# Fitting a nanobody to a charged helical surface of a YdhG-like protein

A surface rich in charged and polar side chains is already well served by water, and a binder must compensate for each interaction it displaces. This was the problem posed by a largely helical site on a bacterial YdhG-like domain-containing protein, where carboxylates, amides and basic groups lay among small nonpolar residues.

Target sequence: MTDKKRAATIDEYISNFPADIQVILEKVRQRIHKAAPEATETISYTIPAFDLNGKHVVFFAGWKRHISLYPLPAGDEAFQQAIAHYKRAKGSIQFPLDQPIPYDLVEQIVTLLIKETASPRI

Starting nanobody: EVQLVESGGGVVQPGGSLRLSCAASGFTFSSYDMYWYRQAAGIERELIAAIDRGGKTGYVDSVKGRFTISRDNSENTMYLQMNSLRAEDTGLYYCARKRGRGGGLLSLESFIWGQGTLVTVSS

This is the structural model for those sequences.
Amino acid sequence: MTDKKRAATIDEYISNFPADIQVILEKVRQRIHKAAPEATETISYTIPAFDLNGKHVVFFAGWKRHISLYPLPAGDEAFQQAIAHYKRAKGSIQFPLDQPIPYDLVEQIVTLLIKETASPRI
Amino acid sequence: EVQLVESGGGVVQPGGSLRLSCAASGFTFSSYDMYWYRQAAGIERELIAAIDRGGKTGYVDSVKGRFTISRDNSENTMYLQMNSLRAEDTGLYYCARKRGRGGGLLSLESFIWGQGTLVTVSS
């Protein structure tokens, strides 16, 4: 059941998934809010996005066999080593659904995205 | 007209078991995803388990491996088998169905609720 109707809200988006994926996506959503308590929710290009200071900070999406976060922050060398074994595609990072979702890493990614987006000096 | 009636709550010692039931009426039960929530005193209602219309199940981490959600579409009934109960499982347990498509799992106004059944795990 991944026939994606054009959802208007993150609530509606998540509701279109199987129950096990609904629970996972809801926890991802909660961890993003924890890292970005002032962010607002939206749907952009048919997938969930979080906005802070008028900008999209992070997107997340559910797929048949993984979830993804976009974009991937630069971070430091320790961060790059922490994510080295996850697949990447088109600027996103993928977390397989047949393995535990690394919710602490999701939170870390969002924290880095906020820092890197909020201070884009010339 | 939509009604959800929970039952099976009670007092149990830590490590004990309870089975909750949710009797549904006034809608085509088999066509809806169904959910269990719980509410401890002074805390917002929290999702604990979900079962979709295809029978696939999902659990929050705090209950995974201890609780089992199931449904019997021929009896219009959802169940929650609770094993290895802990003091922190004490609370009012609600059966829930979404009102429509646009509701989310955190938006409590998005659900139709039962009255709740009280579970007390006393040490």

All structures and outcomes were computed, and none was measured in an assay. Residues were numbered sequentially along each chain, without an antibody numbering scheme. Each trial was compared with the template, meaning the best design up to that point.

In the starting model, all three binding loops (CDRs) met the target. Asp33 and Tyr35 of CDR1 hydrogen-bonded to target Gln22, Asp52 and Lys56 of CDR2 held target Ala19 and Asp20, and CDR3 touched helical target residues between Asp11 and Gln30.

## 1. Arg99Ser

With Arg99Ser in place, the target was predicted to be engaged about as well as by the template. Neither side chain at this CDR3 position made a steady target contact, which probably explained why the charge was dispensable. Binder Leu106 lost its packing against target Glu26, and the template was kept.

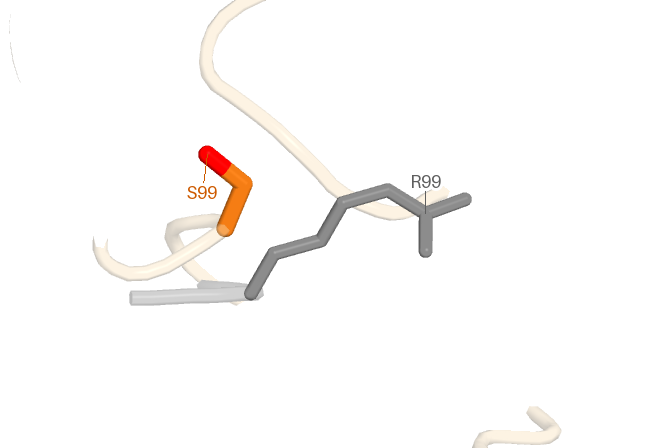
Arg99Ser, with the old side chain gray and the new one orange; target residues, blue in close-ups, were too distant to be drawn here. Only one of the repeated predictions is pictured each time, with dashes for its possible hydrogen bonds; the text goes by what most predictions agree on, which may be fewer bonds.

## 2. Ala50Met + Arg101Tyr + Leu106Arg

The predicted affinity conferred by Ala50Met + Arg101Tyr + Leu106Arg trailed far behind that of the template. Ala50 of CDR2 had grazed target Ala19 and Val23. In CDR3, the backbone of Arg101 had hydrogen-bonded to target Ser15, and Leu106 had rested on target Glu26 and Gln30. The variant could not be placed reliably and was dropped, with no single replacement identifiable as the cause.

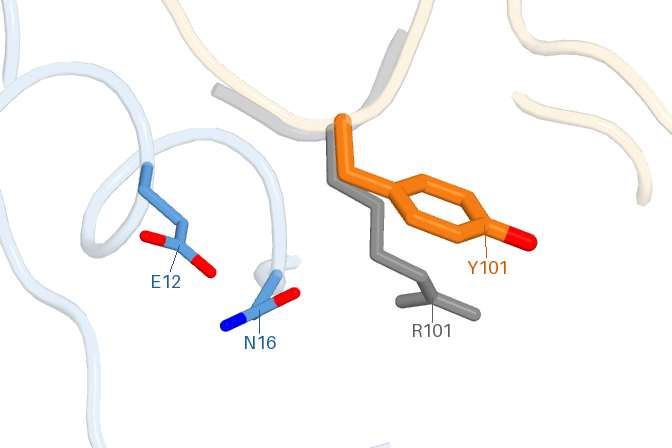
Arg101Tyr with target Glu12 and Asn16, the variant laid onto the template's pose.

## 3. Gly58Val

As a result of Gly58Val, much of the computed affinity was lost. Gly58 of CDR2 had lightly touched target Ala19, Asp20 and Val23, and with valine no dependable complex emerged. Glycine lets a backbone approach a helix closely, and a branched side chain probably found no room. Glycine stayed.

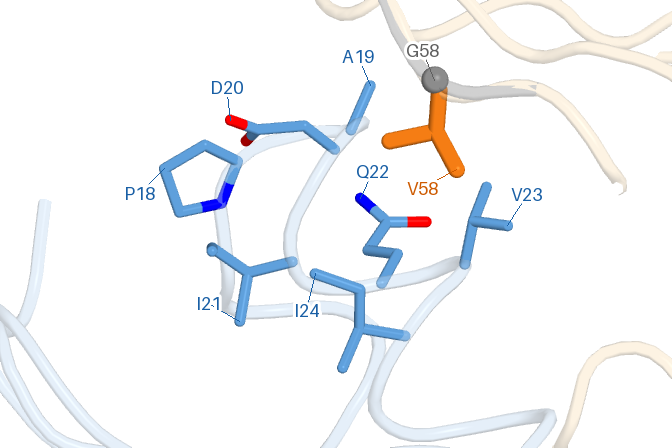
Gly58Val with target Pro18 through Ile24, the variant laid onto the template's pose.

## 4. Leu106Phe

Leu106Phe made no clear difference to predicted complex formation. The ring lay against target Glu26 and Gln30 as leucine had, suggesting that either nonpolar shape could cover their methylene groups. Binder Lys56 gained packing against target Pro18, and the backbone of binder Leu105 gained a hydrogen bond to target Glu26, but the template stood.

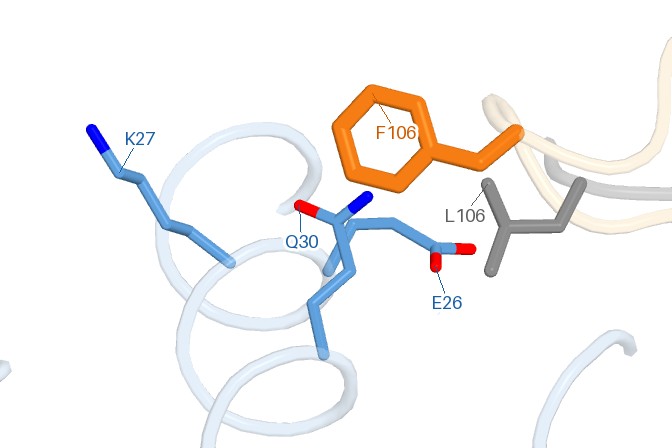
Leu106Phe with target Glu26, Lys27 and Gln30.

## 5. Asp52Phe + Gly58Val + Leu106Asn

When the binder took on Asp52Phe + Gly58Val + Leu106Asn, its expected engagement was severely impaired. Phenylalanine could not reproduce the hydrogen bond from binder Asp52 to the backbone of target Ala19, and asparagine put an amide where leucine had covered target Glu26 and Gln30. No trustworthy arrangement was found, and the set was discarded. Since Gly58Val had been very damaging alone, the result said little about its companions.

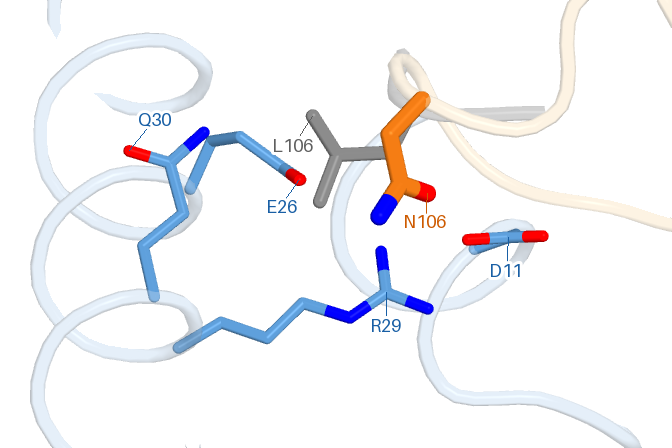
Leu106Asn with target Asp11, Glu26, Arg29 and Gln30, the variant laid onto the template's pose.

## 6. Asp52Glu

With Asp52Glu in place, modelled engagement was far worse than with the template. The CDR2 aspartate had both pressed against target Ala19 and hydrogen-bonded to its backbone. Glutamate kept the charge and added only a methylene group, yet left the binder without a well-defined position. The reach of the carboxylate therefore appeared critical, and aspartate was retained.

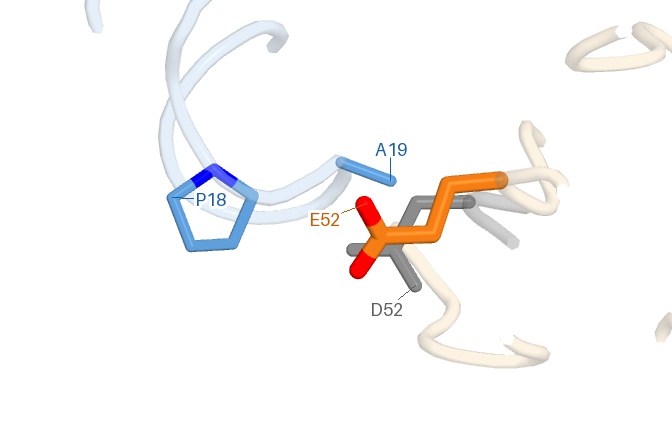
Asp52Glu with target Pro18 and Ala19.

## 7. Ala50Trp

The computed affinity conferred by Ala50Trp fell far below that of the template. The alanine had just reached target Ala19 and Val23, whereas tryptophan gave no credible complex and was rejected. The indole probably exceeded the available space, so the light contact had been no sign of a cavity to fill.

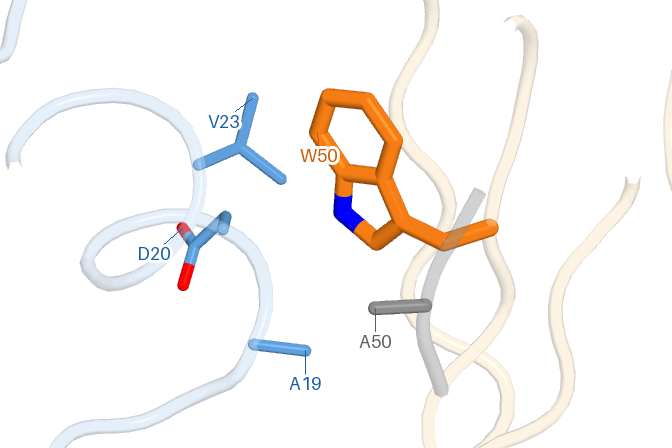
Ala50Trp with target Ala19, Asp20 and Val23.

## 8. Arg99Ser + Gly103Ala + Leu106Pro

As a result of Arg99Ser + Gly103Ala + Leu106Pro, predicted affinity was gained, and this variant became the template. Within CDR3, position 99 still had no steady partner, position 103 exchanged glancing contacts with target Asp11, Glu12 and Ser15 for a light touch on Thr9, and position 106 left target Glu26 and Gln30.

The binder also shifted on the target. Its framework Leu47 settled against target Val23 and Glu26, and its Lys56 against target Pro18. Binder Asp61 lost a salt bridge to target Lys27, and binder Leu105 came away from target Gln22 and Glu26. Removing a glycine and adding a proline both restrict a backbone, so a reshaped loop may have allowed the new seating, although no individual replacement could be credited.

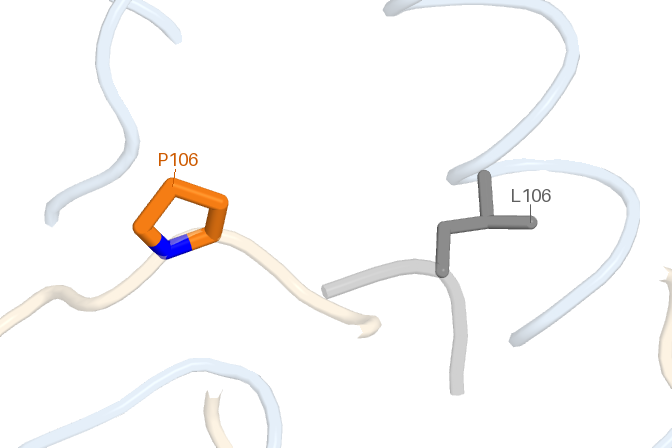
Leu106Pro, the old binder laid onto the new pose, with no target residue near enough to be drawn.

## 9. Gly104Ser + Leu105Phe + Ser110Lys

For Gly104Ser + Leu105Phe + Ser110Lys, the predicted consequence was a loss in complex formation. In the template's CDR3, Gly104 had brushed target Glu41, Leu105 had brushed target Arg29 and Glu41, and Ser110 had hydrogen-bonded to target Asp11. None of the new residues held a steady contact. The missing hydrogen bond or an altered loop shape may have been responsible, but the effects could not be separated, and the template was unchanged.

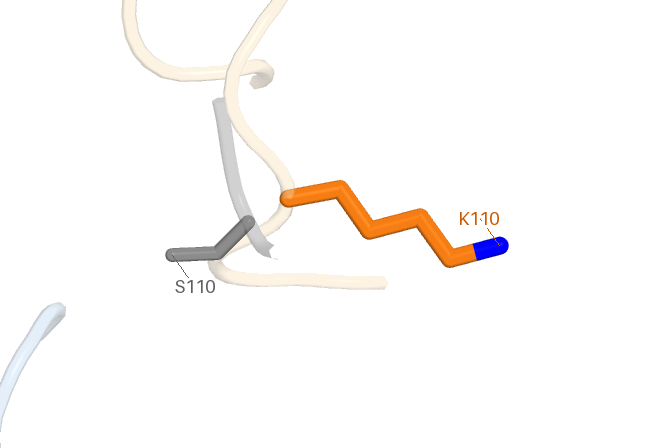
Ser110Lys, the old binder laid onto the new pose, with no target residue near enough to be drawn.

## 10. Leu105Arg

When the binder took on Leu105Arg, its expected engagement was preserved. Leucine had skimmed target Arg29 and Glu41, and arginine only skimmed Glu41, forming no salt bridge. A hydrogen bond appeared between the backbones of binder Gly104 and target Glu41, but position 105 seemed peripheral, and the replacement was not adopted.

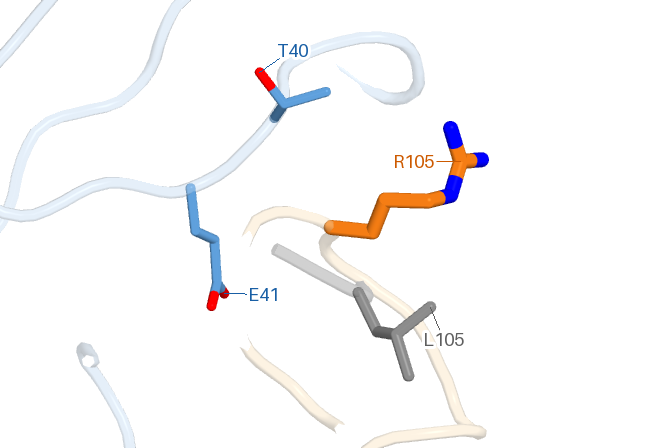
Leu105Arg with target Thr40 and Glu41, the old binder laid onto the new pose.

## 11. Ser110His

With Ser110His in place, modelled engagement roughly matched that of the template. Histidine gave up the serine's hydrogen bond to target Asp11, leaned against that residue instead, and hydrogen-bonded to target Arg29. The exchange of polar contacts apparently balanced out, and serine remained.

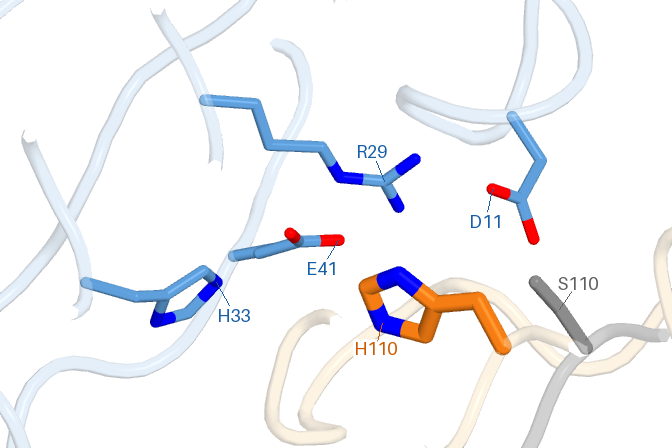
Ser110His with target Asp11, Arg29, His33 and Glu41.

## 12. Tyr35Ser

The predicted affinity conferred by Tyr35Ser lagged far behind that of the template. The CDR1 tyrosine had hydrogen-bonded to target Gln22, and without it the binder's placement became uncertain. Serine also carries a hydroxyl, but presumably could neither span the distance nor fill the space of the ring. Tyrosine was kept.

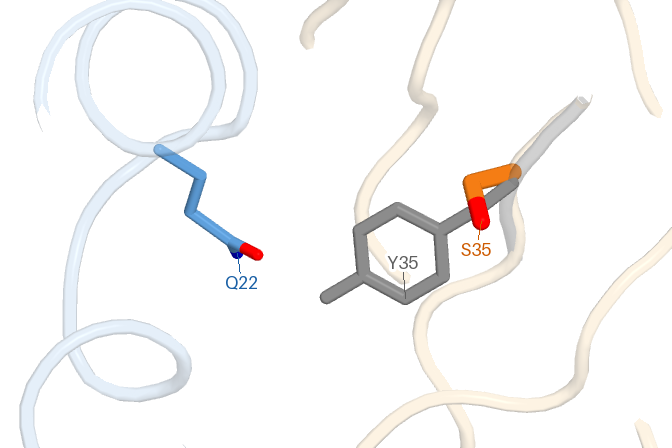
Tyr35Ser with target Gln22, the variant laid onto the template's pose.

## 13. Ala103Pro

As a result of Ala103Pro, computed affinity was neither clearly gained nor lost. Proline turned a faint CDR3 contact with target Thr9 into fuller packing. Covering this loop residue of the target seemed to be worth little, and the template retained alanine.

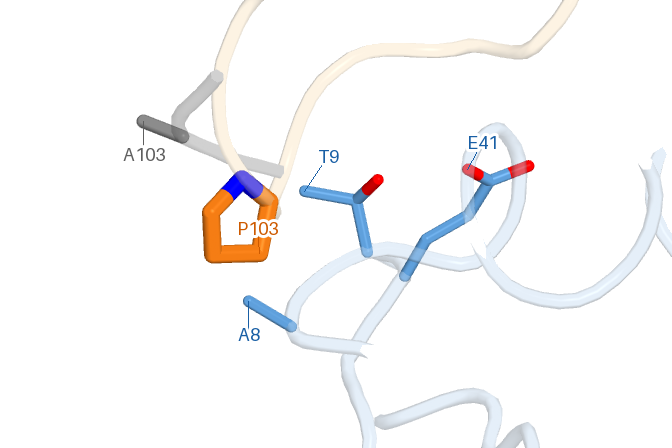
Ala103Pro with target Ala8, Thr9 and Glu41.

## 14. Lys98His

Lys98His brought a gain in predicted complex formation and entered the template. The CDR3 lysine had lain against target Asp11, hydrogen-bonded to its backbone and formed a salt bridge with target Glu26, but it had also sat near the like charge of target Arg29. Histidine fitted against target Asp11 and Ile14 and hydrogen-bonded to target Ser15 and Glu26. A largely neutral ring plausibly eased the repulsion while still satisfying polar partners.

Elsewhere, binder Val60 gained packing against target Lys27 and binder Ser110 a hydrogen bond to target Arg29, while binder Lys56 lost its packing against target Asp20.

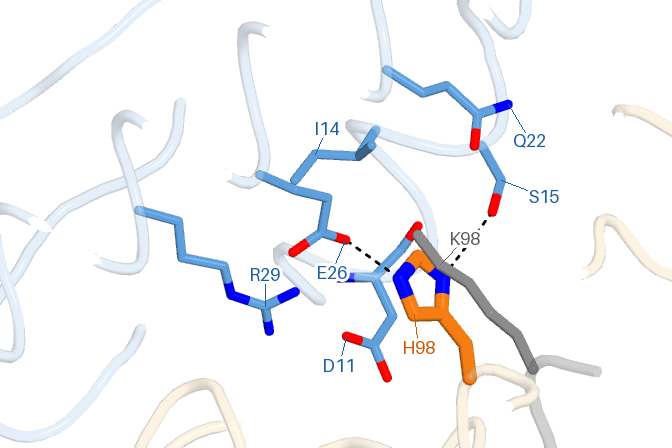
Lys98His with target Asp11, Ile14, Ser15, Gln22, Glu26 and Arg29.

## 15. Asp52Trp

When the binder took on Asp52Trp, its expected engagement was greatly impaired. No reliable complex was obtained, and the template stood. Like glutamate and phenylalanine, tryptophan was larger than aspartate and probably could not reproduce its close, hydrogen-bonded fit to the backbone of target Ala19.

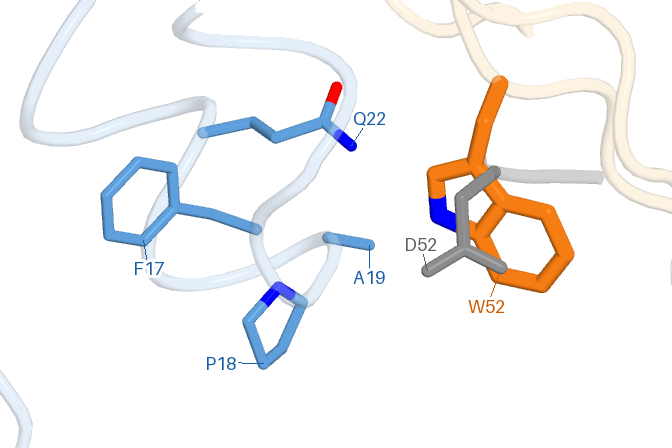
Asp52Trp with target Phe17, Pro18, Ala19 and Gln22.

## 16. Thr57Ser

With Thr57Ser in place, the target was predicted to be held about as well as by the template. Both residues made only marginal contact with target Ala19 and Asp20, so the methyl group at this CDR2 position appeared to contribute little. Threonine was carried forward.

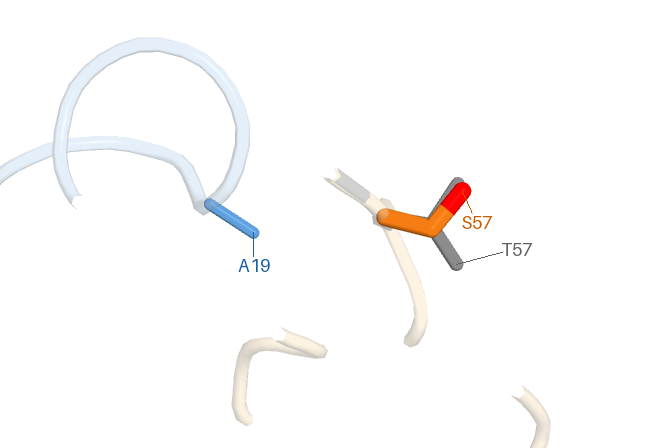
Thr57Ser with target Ala19.

## 17. Phe111Arg

The predicted affinity conferred by Phe111Arg exceeded that of the template, and the replacement was adopted. The CDR3 phenylalanine had rested against target Glu26, whereas arginine formed salt bridges with target Asp11 and Glu26. Pairing with these carboxylates apparently outweighed the nearby like charge of target Arg29.

The binder shifted again, and its Ser99 now hydrogen-bonded to target Asp11 through both backbone and side chain. Binder His98 lost its hydrogen bond to target Glu26, and binder Val60 and Ser107 lost packing against target Lys27 and Arg29, respectively.

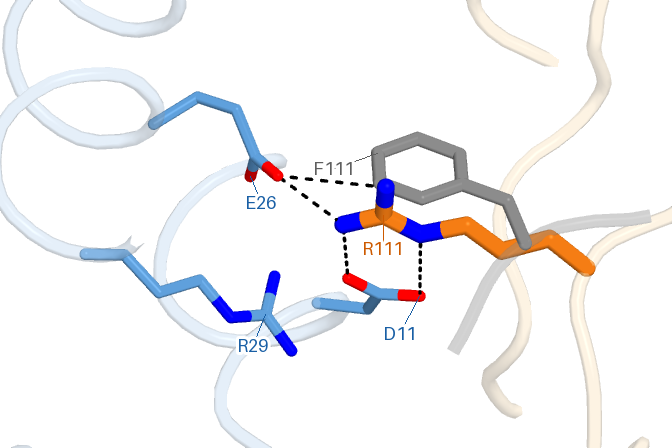
Phe111Arg with target Asp11, Glu26 and Arg29.

## The resulting design

The best design carried Lys98His + Arg99Ser + Gly103Ala + Leu106Pro + Phe111Arg. It was predicted to bind far better than the starting nanobody, and its interface was modelled with confidence.

Final sequence: EVQLVESGGGVVQPGGSLRLSCAASGFTFSSYDMYWYRQAAGIERELIAAIDRGGKTGYVDSVKGRFTISRDNSENTMYLQMNSLRAEDTGLYYCARHSGRGAGLPSLESRIWGQGTLVTVSS

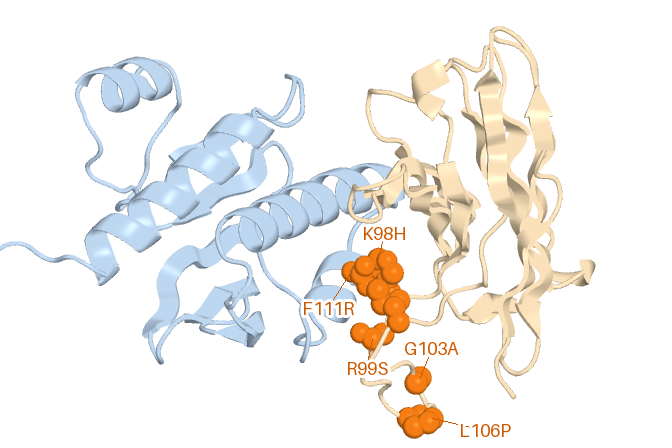
The whole final complex, with the target pale blue, the binder pale orange and the side chains that differed from the start as orange spheres.

## What the target asked of a binder

The predictions favored a close fit around target Ala19 to Val23. Binder Asp33 and Tyr35 supplied hydrogen bonds to target Gln22, the short carboxylate of binder Asp52 met the backbone of target Ala19, and binder Lys56 paired with target Asp20. The framework contributed nonpolar packing against target Val23 through Leu47 and Val60, and a backbone hydrogen bond from Arg45 to target Gln30. The changes to avoid in the binder were enlarging Ala50, Gly58 or Asp52, the last even by a methylene group, and shortening Tyr35.

At the charged cluster of target Asp11, Glu26 and Arg29, the predictions favored histidine over lysine at binder position 98 and an arginine bridging the acids at 111, supported by hydrogen bonds from Ser99. They also favored the CDR3 loop carrying Ala103 and Pro106, although these were tested only in combination. Added contacts at the margins, as with target Thr9 or Glu41, brought no clear predicted benefit.